# Designing a minibinder against a STAS/SEC14 domain

A tryptophan on one helix of the STAS/SEC14 domain-containing protein from Nisaea sp. stands at the center of this site, where two helices of a 69-residue minibinder close around it.

Target sequence: MPTIEHDKFPQRESKNVLWSVDPDRKLLFIELRGGVSDYDLLKYIPRIWKEHPEVVWFNSVVDVLEDGATGNWTWGALQQIAKEWKEFAQDRNPHRRVAVLTENYWITQIVNRALGFLFIGQQFHCFRDRDAATEWAAAGLAGSAD

Starting binder: MSESSEEAEELKRVARRVIEAVEEKLKESGNDNPDKRFVLRILKQIVNSSSNPGMLEDALEILLELLRQ

Every structure and binding outcome here is a prediction, with no measured affinity behind it.

That tryptophan is the target's W106, met by the binder's K36, V39, I62, E65, L66 and Q69. From the binder's helix 2, F38, R41, I42, Q45 and I46 also reach a target loop running into W75. Helix 3 lies along the target's Y105, Q109, I110, R113 and F117. All mutations are in the binder, and each variant is compared with the parent sequence, meaning the best design up to that point.

## Helix 2 and the target's loop

What happens when F38N replaces an aromatic ring on helix 2 with a small amide? Predicted affinity is about the same, and the parent sequence stays. F38 rests against the target's W73 and I107, whereas N38 hydrogen-bonds to target T70, including its backbone. The binder's R41 also reaches that backbone, but its I42 loses target T74 and W75. The new polar contacts may roughly offset the lost packing.

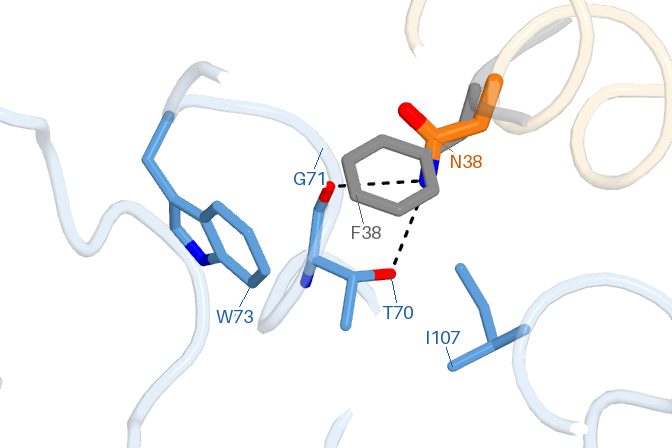
F38N beside target T70, G71, W73 and I107, with the old side chain gray, the new one orange and the target's residues blue. Here and below, any dashes link polar atoms that lie close in one sampled model; some don't hold up in repeat predictions, and the text doesn't count them.

How do F38S, S49L and L66P fare together? They are predicted to impair binding severely and are dropped. The variant cannot be placed reliably on the target. In the parent sequence, F38 meets target W73 and I107, S49 grazes W75 and Q79, and L66 leans on W106. Proline lacks the backbone NH that a helix needs, which makes L66P a suspect, but its effect is not isolated.

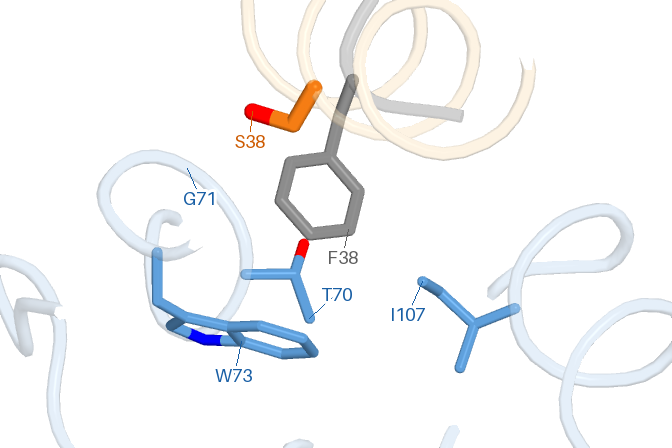
F38S with target T70, G71, W73 and I107.

Does D35N, which removes a charge from helix 2, make a difference? Predicted affinity hardly moves, so D35 stays. Both side chains touch and hydrogen-bond to the target's N104, and the binder's V39 picks up target I107. An amide partner can bond with either an acid or another amide, so the charge appears dispensable.

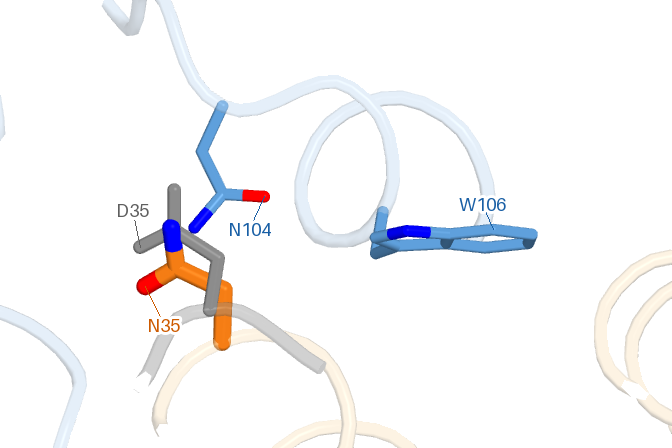
D35N near target N104 and W106.

What comes of combining F38I, S49L and G54V? The set is expected to reduce affinity and is not kept. It trades the ring against target W73 and I107 for a branched chain, and adds bulk where the binder only brushes W75, Q79 and F117. Crowding is possible, but without a dependable model of the complex the cause remains open.

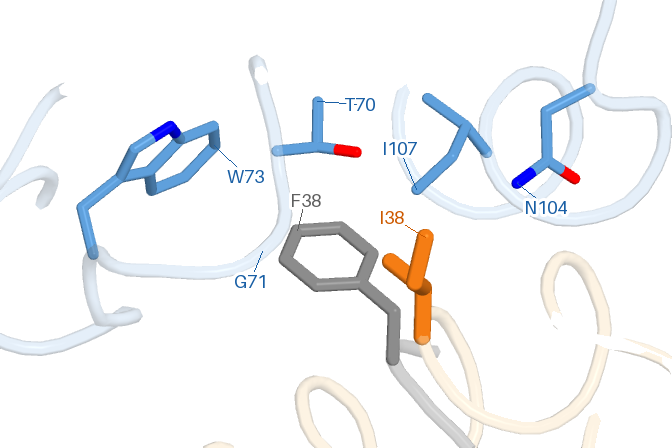
F38I among target T70, G71, W73, N104 and I107.

And F38A with S49Q and E65A? This variant is inferior by the score and is discarded, its placement again uncertain. The alanines remove the ring that meets target W73 and the glutamate that bonds to Y105 and touches W106, while glutamine lengthens a marginal contact near Q79. Trimming both helices may cost too much contact, though no single mutation can be blamed.

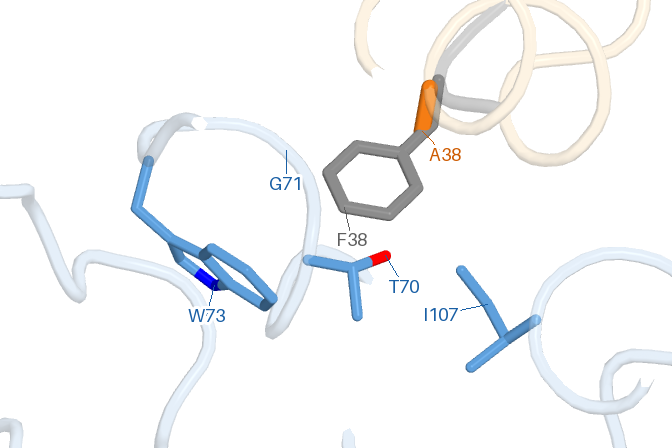
F38A alongside target T70, G71, W73 and I107.

## The target's helical face

What do V39Y, I46P and E65M do as a set? Predicted affinity is far lower, no trustworthy pose emerges, and the parent sequence stands. V39 normally fits against target W106 and I110, I46 against W75, and E65 against Y105 and W106. Tyrosine could crowd the first position, proline could distort helix 2, and methionine cannot reproduce the glutamate's hydrogen bond. Their contributions cannot be separated.

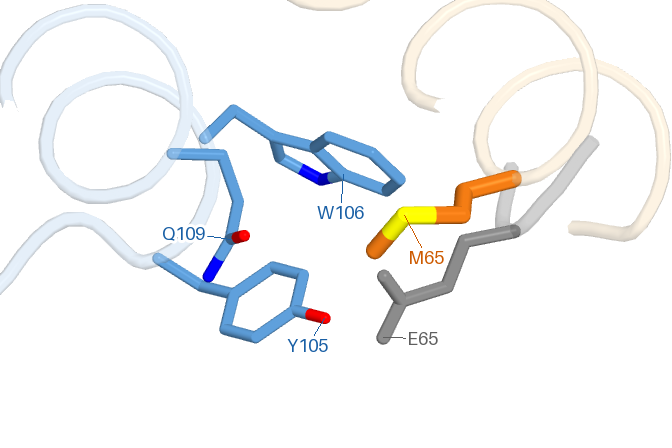
E65M facing target Y105, W106 and Q109.

How does M55L on helix 3 compare? It is predicted to improve binding, and this variant becomes the parent sequence. M55 touches only the target's F117, while L55 touches A114 as well. Leucine is branched and less flexible, and it plausibly fills this nonpolar corner more snugly. The gain comes even though binder F38 loses target I107 and binder I62 loses I110.

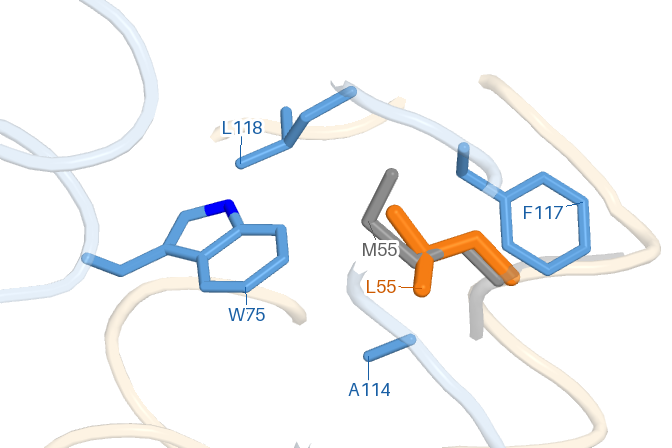
M55L amid target W75, A114, F117 and L118.

What follows from F38Y, S49K and L55A? Together they are expected to hurt badly, so none is carried forward. Tyrosine adds a hydroxyl to a ring now lying against target T70 and W73, and lysine brings a long, charged chain near W75 and Q79. Alanine is probably too short to cover A114 and F117 as leucine does. With no reliable pose, these remain possible causes only.

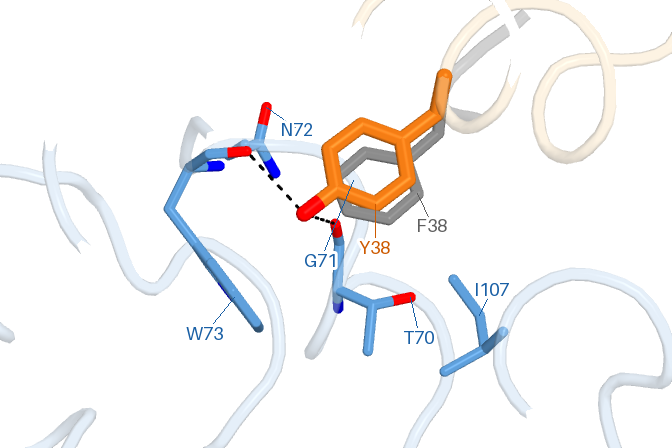
F38Y with target T70, G71, N72, W73 and I107.

What does E65L, near the end of helix 3, change? Predicted affinity stays level, and E65 is retained. Leucine gives up the hydrogen bond and packing with target Y105, keeps W106 and adds Q109. Elsewhere, binder F38 regains target I107 and binder I62 regains I110, which I42 loses. Nonpolar contact seems able to stand in for the hydrogen bond without surpassing it.

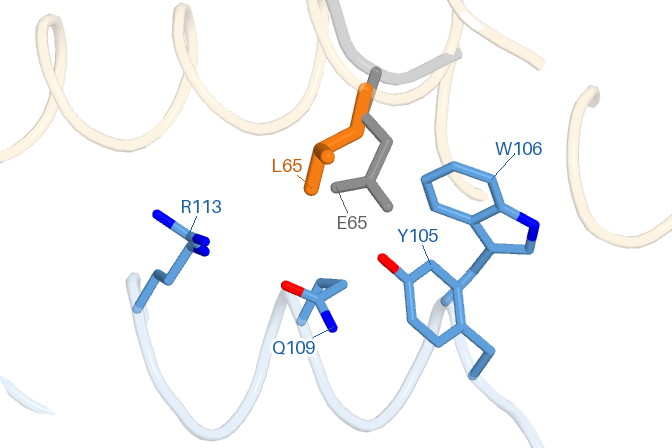
E65L beside target Y105, W106, Q109 and R113.

## Around the tryptophans and the loop backbone

Does D35N behave differently with L55 in place? It is again expected neither to help nor to hurt, and is left out. Asparagine preserves the contact and hydrogen bond with target N104, while binder F38 recovers I107. This supports the inference that the position needs no negative charge.

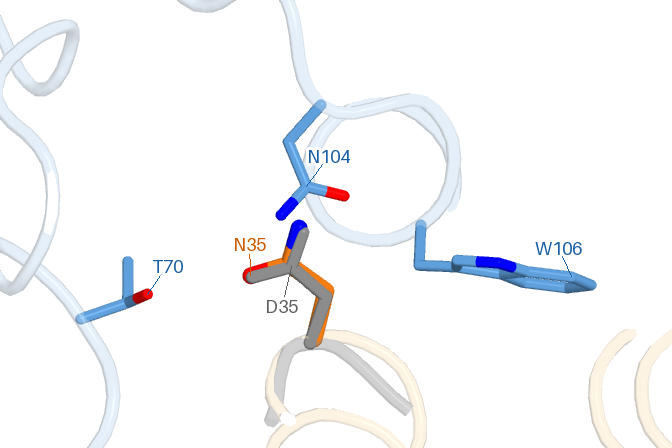
D35N near target T70, N104 and W106.

What is the effect of I46F on helix 2? Predicted affinity drops sharply, so isoleucine stays. I46 sits against the target's W75, but with phenylalanine the binder has no convincing placement. Because this mutation comes alone, the loss can be assigned to it. A likely reading is that the space beside W75 suits a compact aliphatic chain and cannot take a larger, rigid ring.

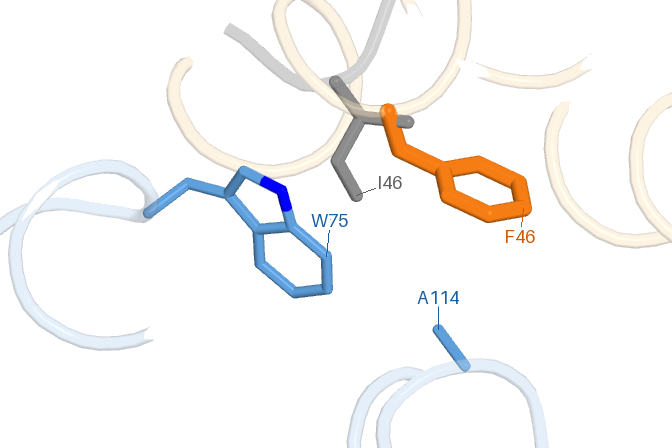
I46F next to target W75 and A114.

How much does R41T, on the same helix, matter? The variant is about equal by the score and is not adopted. Arginine hydrogen-bonds to the backbone of target G71 and W73, whereas threonine makes no lasting contact; binder F38 meanwhile regains I107. The arginine's bonds may be worth little overall because they compete with water and require a flexible chain to hold still.

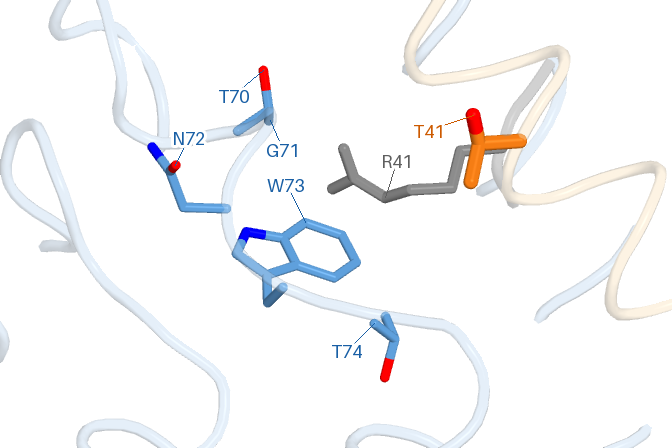
R41T by the target loop residues T70, G71, N72, W73 and T74.

Does the shape of the side chain count in I62L, on helix 3? Predicted affinity is essentially unchanged, and I62 remains. Leucine keeps target Q109 and R113 but leaves W106. Binder K36 also loses W106, and D35 no longer packs against target N104. The contacts do not explain why these losses cost so little, but either isomer appears acceptable.

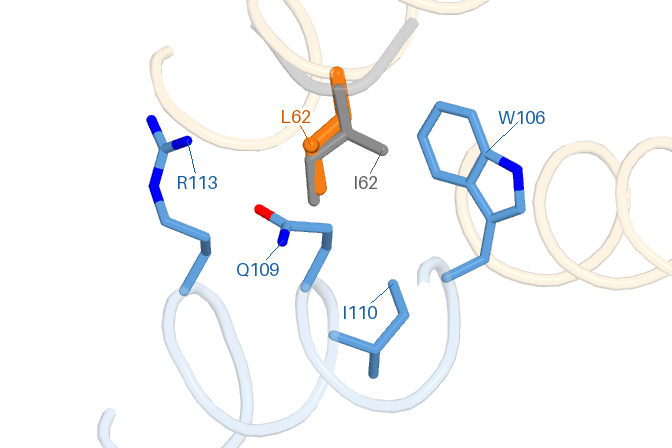
I62L among target W106, Q109, I110 and R113.

What does F38N do in a parent sequence that carries L55? It is expected to enhance affinity and joins the parent sequence. The ring's packing against target T70 and W73 gives way to hydrogen bonds with T70, including its backbone. As before, binder R41 gains that backbone and I42 loses target T74 and W75.

The same mutation was neutral in the starting binder. Phenylalanine may have less to offer now that it no longer touches target I107, but that contact comes and goes between variants, so the explanation is tentative. A mutation's predicted value can depend on the rest of the sequence.

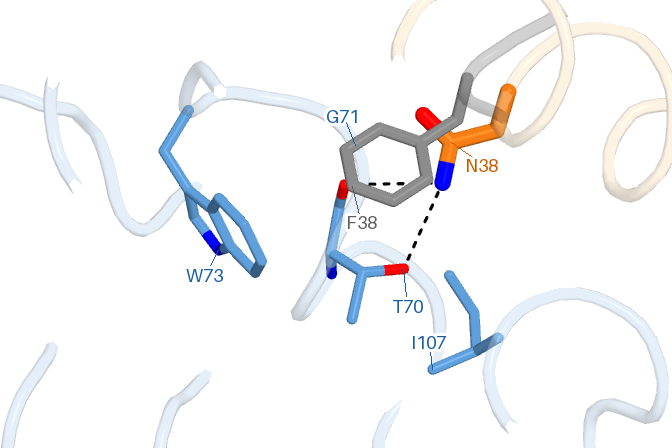
F38N beside target T70, G71, W73 and I107.

## The rim of the site and the binder's outer surface

What results from M1P, P34K and K36Q together? Predicted affinity is higher, and all three enter the parent sequence. Position 1 stays clear of the target with either residue. P34 has no regular partner, while K34 forms a salt bridge with target D67. Q36 touches target W106 as K36 did, and binder D35 loses its packing against N104 but keeps the hydrogen bond. The salt bridge is an appealing explanation, though no variant tests it alone.

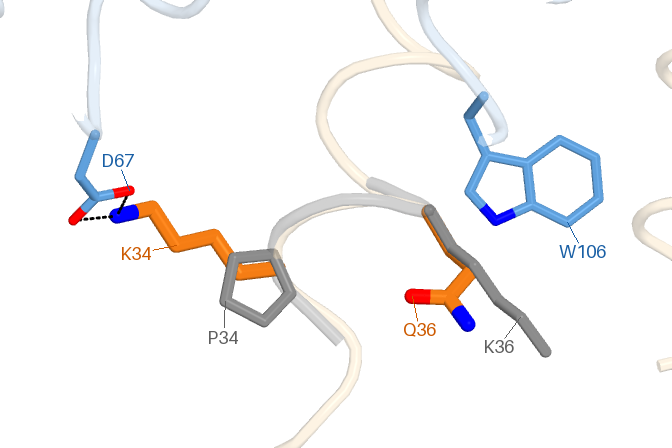
K36Q and P34K with target D67 and W106.

How does E65L fare in this background? Once more it is predicted to leave binding much as it was, and glutamate stays. Leucine abandons target Y105 and touches only W106, while binder I62 regains I110. Both tests suggest that the hydrogen bond to Y105 is replaceable.

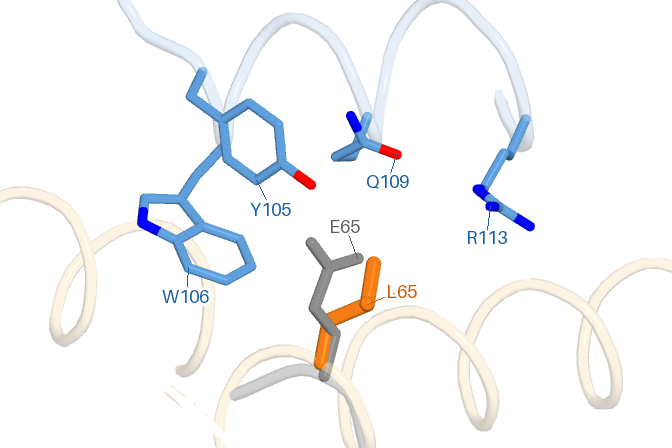
E65L facing target Y105, W106, Q109 and R113.

What happens with N52F, in the loop between helices 2 and 3? The mutation is predicted to impair binding and is rejected. N52 rests against the target's F117, but phenylalanine holds no consistent contact with the target. Two nearby aromatic rings do not necessarily stack. Asparagine often supports turns and helix starts, so replacing it may also unsettle the loop.

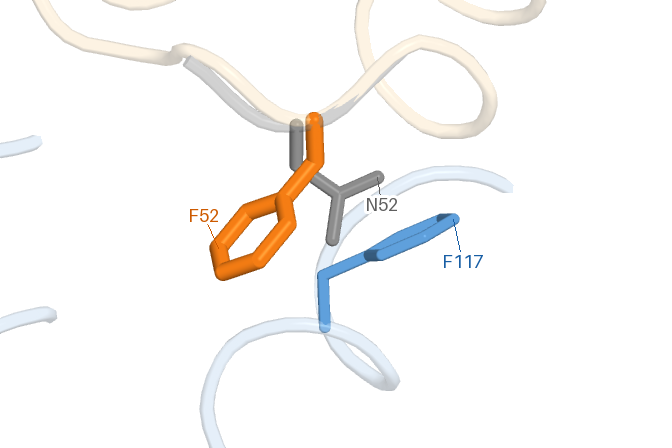
N52F near target F117.

Does E20A on helix 1 affect the prediction? Predicted affinity shows no real change, and the parent sequence is kept. Neither glutamate nor alanine engages the target, and both are comfortable in a helix, which fits a neutral result away from the interface.

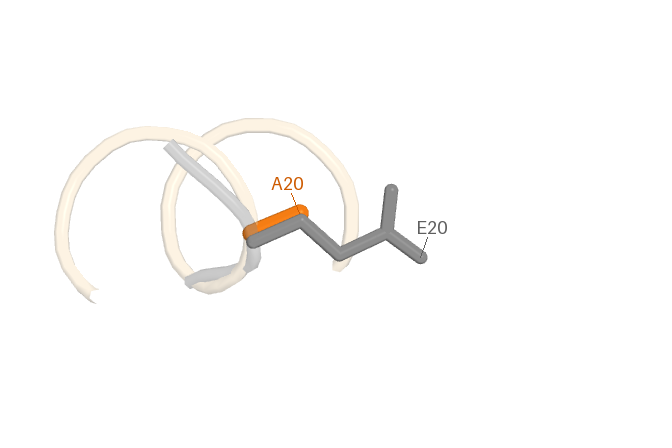
E20A, with no target residue close enough to be drawn.

What about E24R, G54D and R68A in combination? The variant ties with the parent sequence by the score and is not taken up. Position 24 on helix 1 and position 68 on helix 3 have no regular target partner before or after. G54 only skims target F117, while D54 lies against it. A carboxylate is a poor match for a nonpolar ring, which may be why the set shows no net gain.

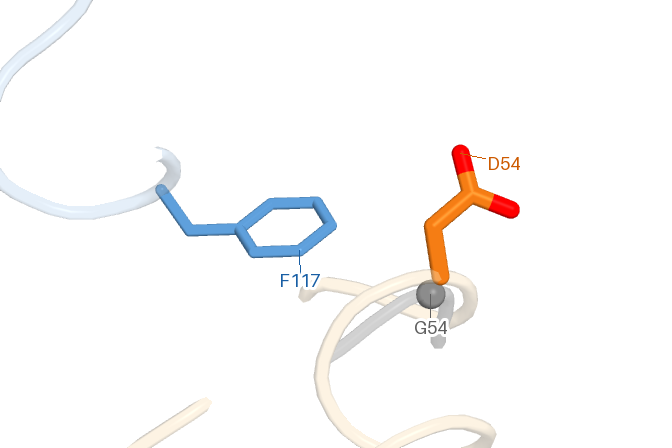
G54D next to target F117.

## The whole interface

The best design carries M1P, P34K, K36Q, F38N and M55L. Its predicted affinity is far higher than that of the starting binder, and its interface is modelled with confidence.

Final binder: PSESSEEAEELKRVARRVIEAVEEKLKESGNDNKDQRNVLRILKQIVNSSSNPGLLEDALEILLELLRQ

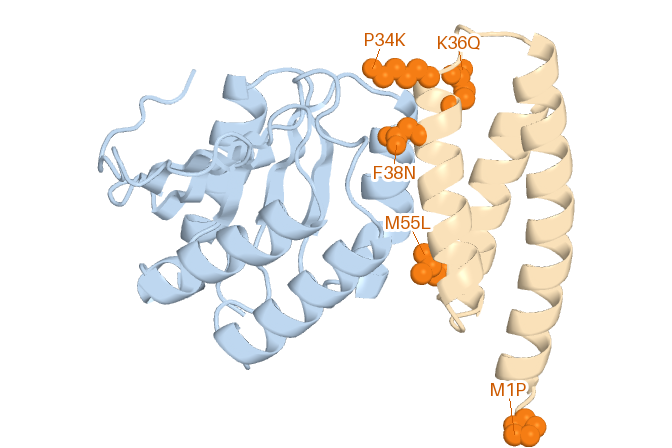
The whole final complex, with the target pale blue, the binder pale orange and the side chains that differ from the start shown as orange spheres.

The predictions favor a binder that covers the target's nonpolar surface with medium-sized aliphatic side chains. Binder V39, I62 and L66 surround target W106, helped by Q36, E65 and Q69, while V39, I42 and L43 cover I110. Most of these roles are read from the model and were not tested singly. The direct evidence favors leucine over methionine at 55, against target A114 and F117, and isoleucine over phenylalanine at 46, against W75.

Polar side chains suit the edges. Asparagine at 38 bonds to target T70 and is favored once L55 is present, and asparagine at 52 is preferred to phenylalanine beside F117. Lysine at 34 pairs with target D67, although its benefit is predicted only together with M1P and K36Q. There is latitude elsewhere: position 35 accepts aspartate or asparagine, 41 arginine or threonine, 62 isoleucine or leucine, and 65 glutamate or leucine.

The predictions argue most clearly against phenylalanine at 46 or 52. Prolines at 46 or 66 and larger residues at 49 also call for caution, though they appear only in combinations whose predicted losses cannot be traced to one mutation.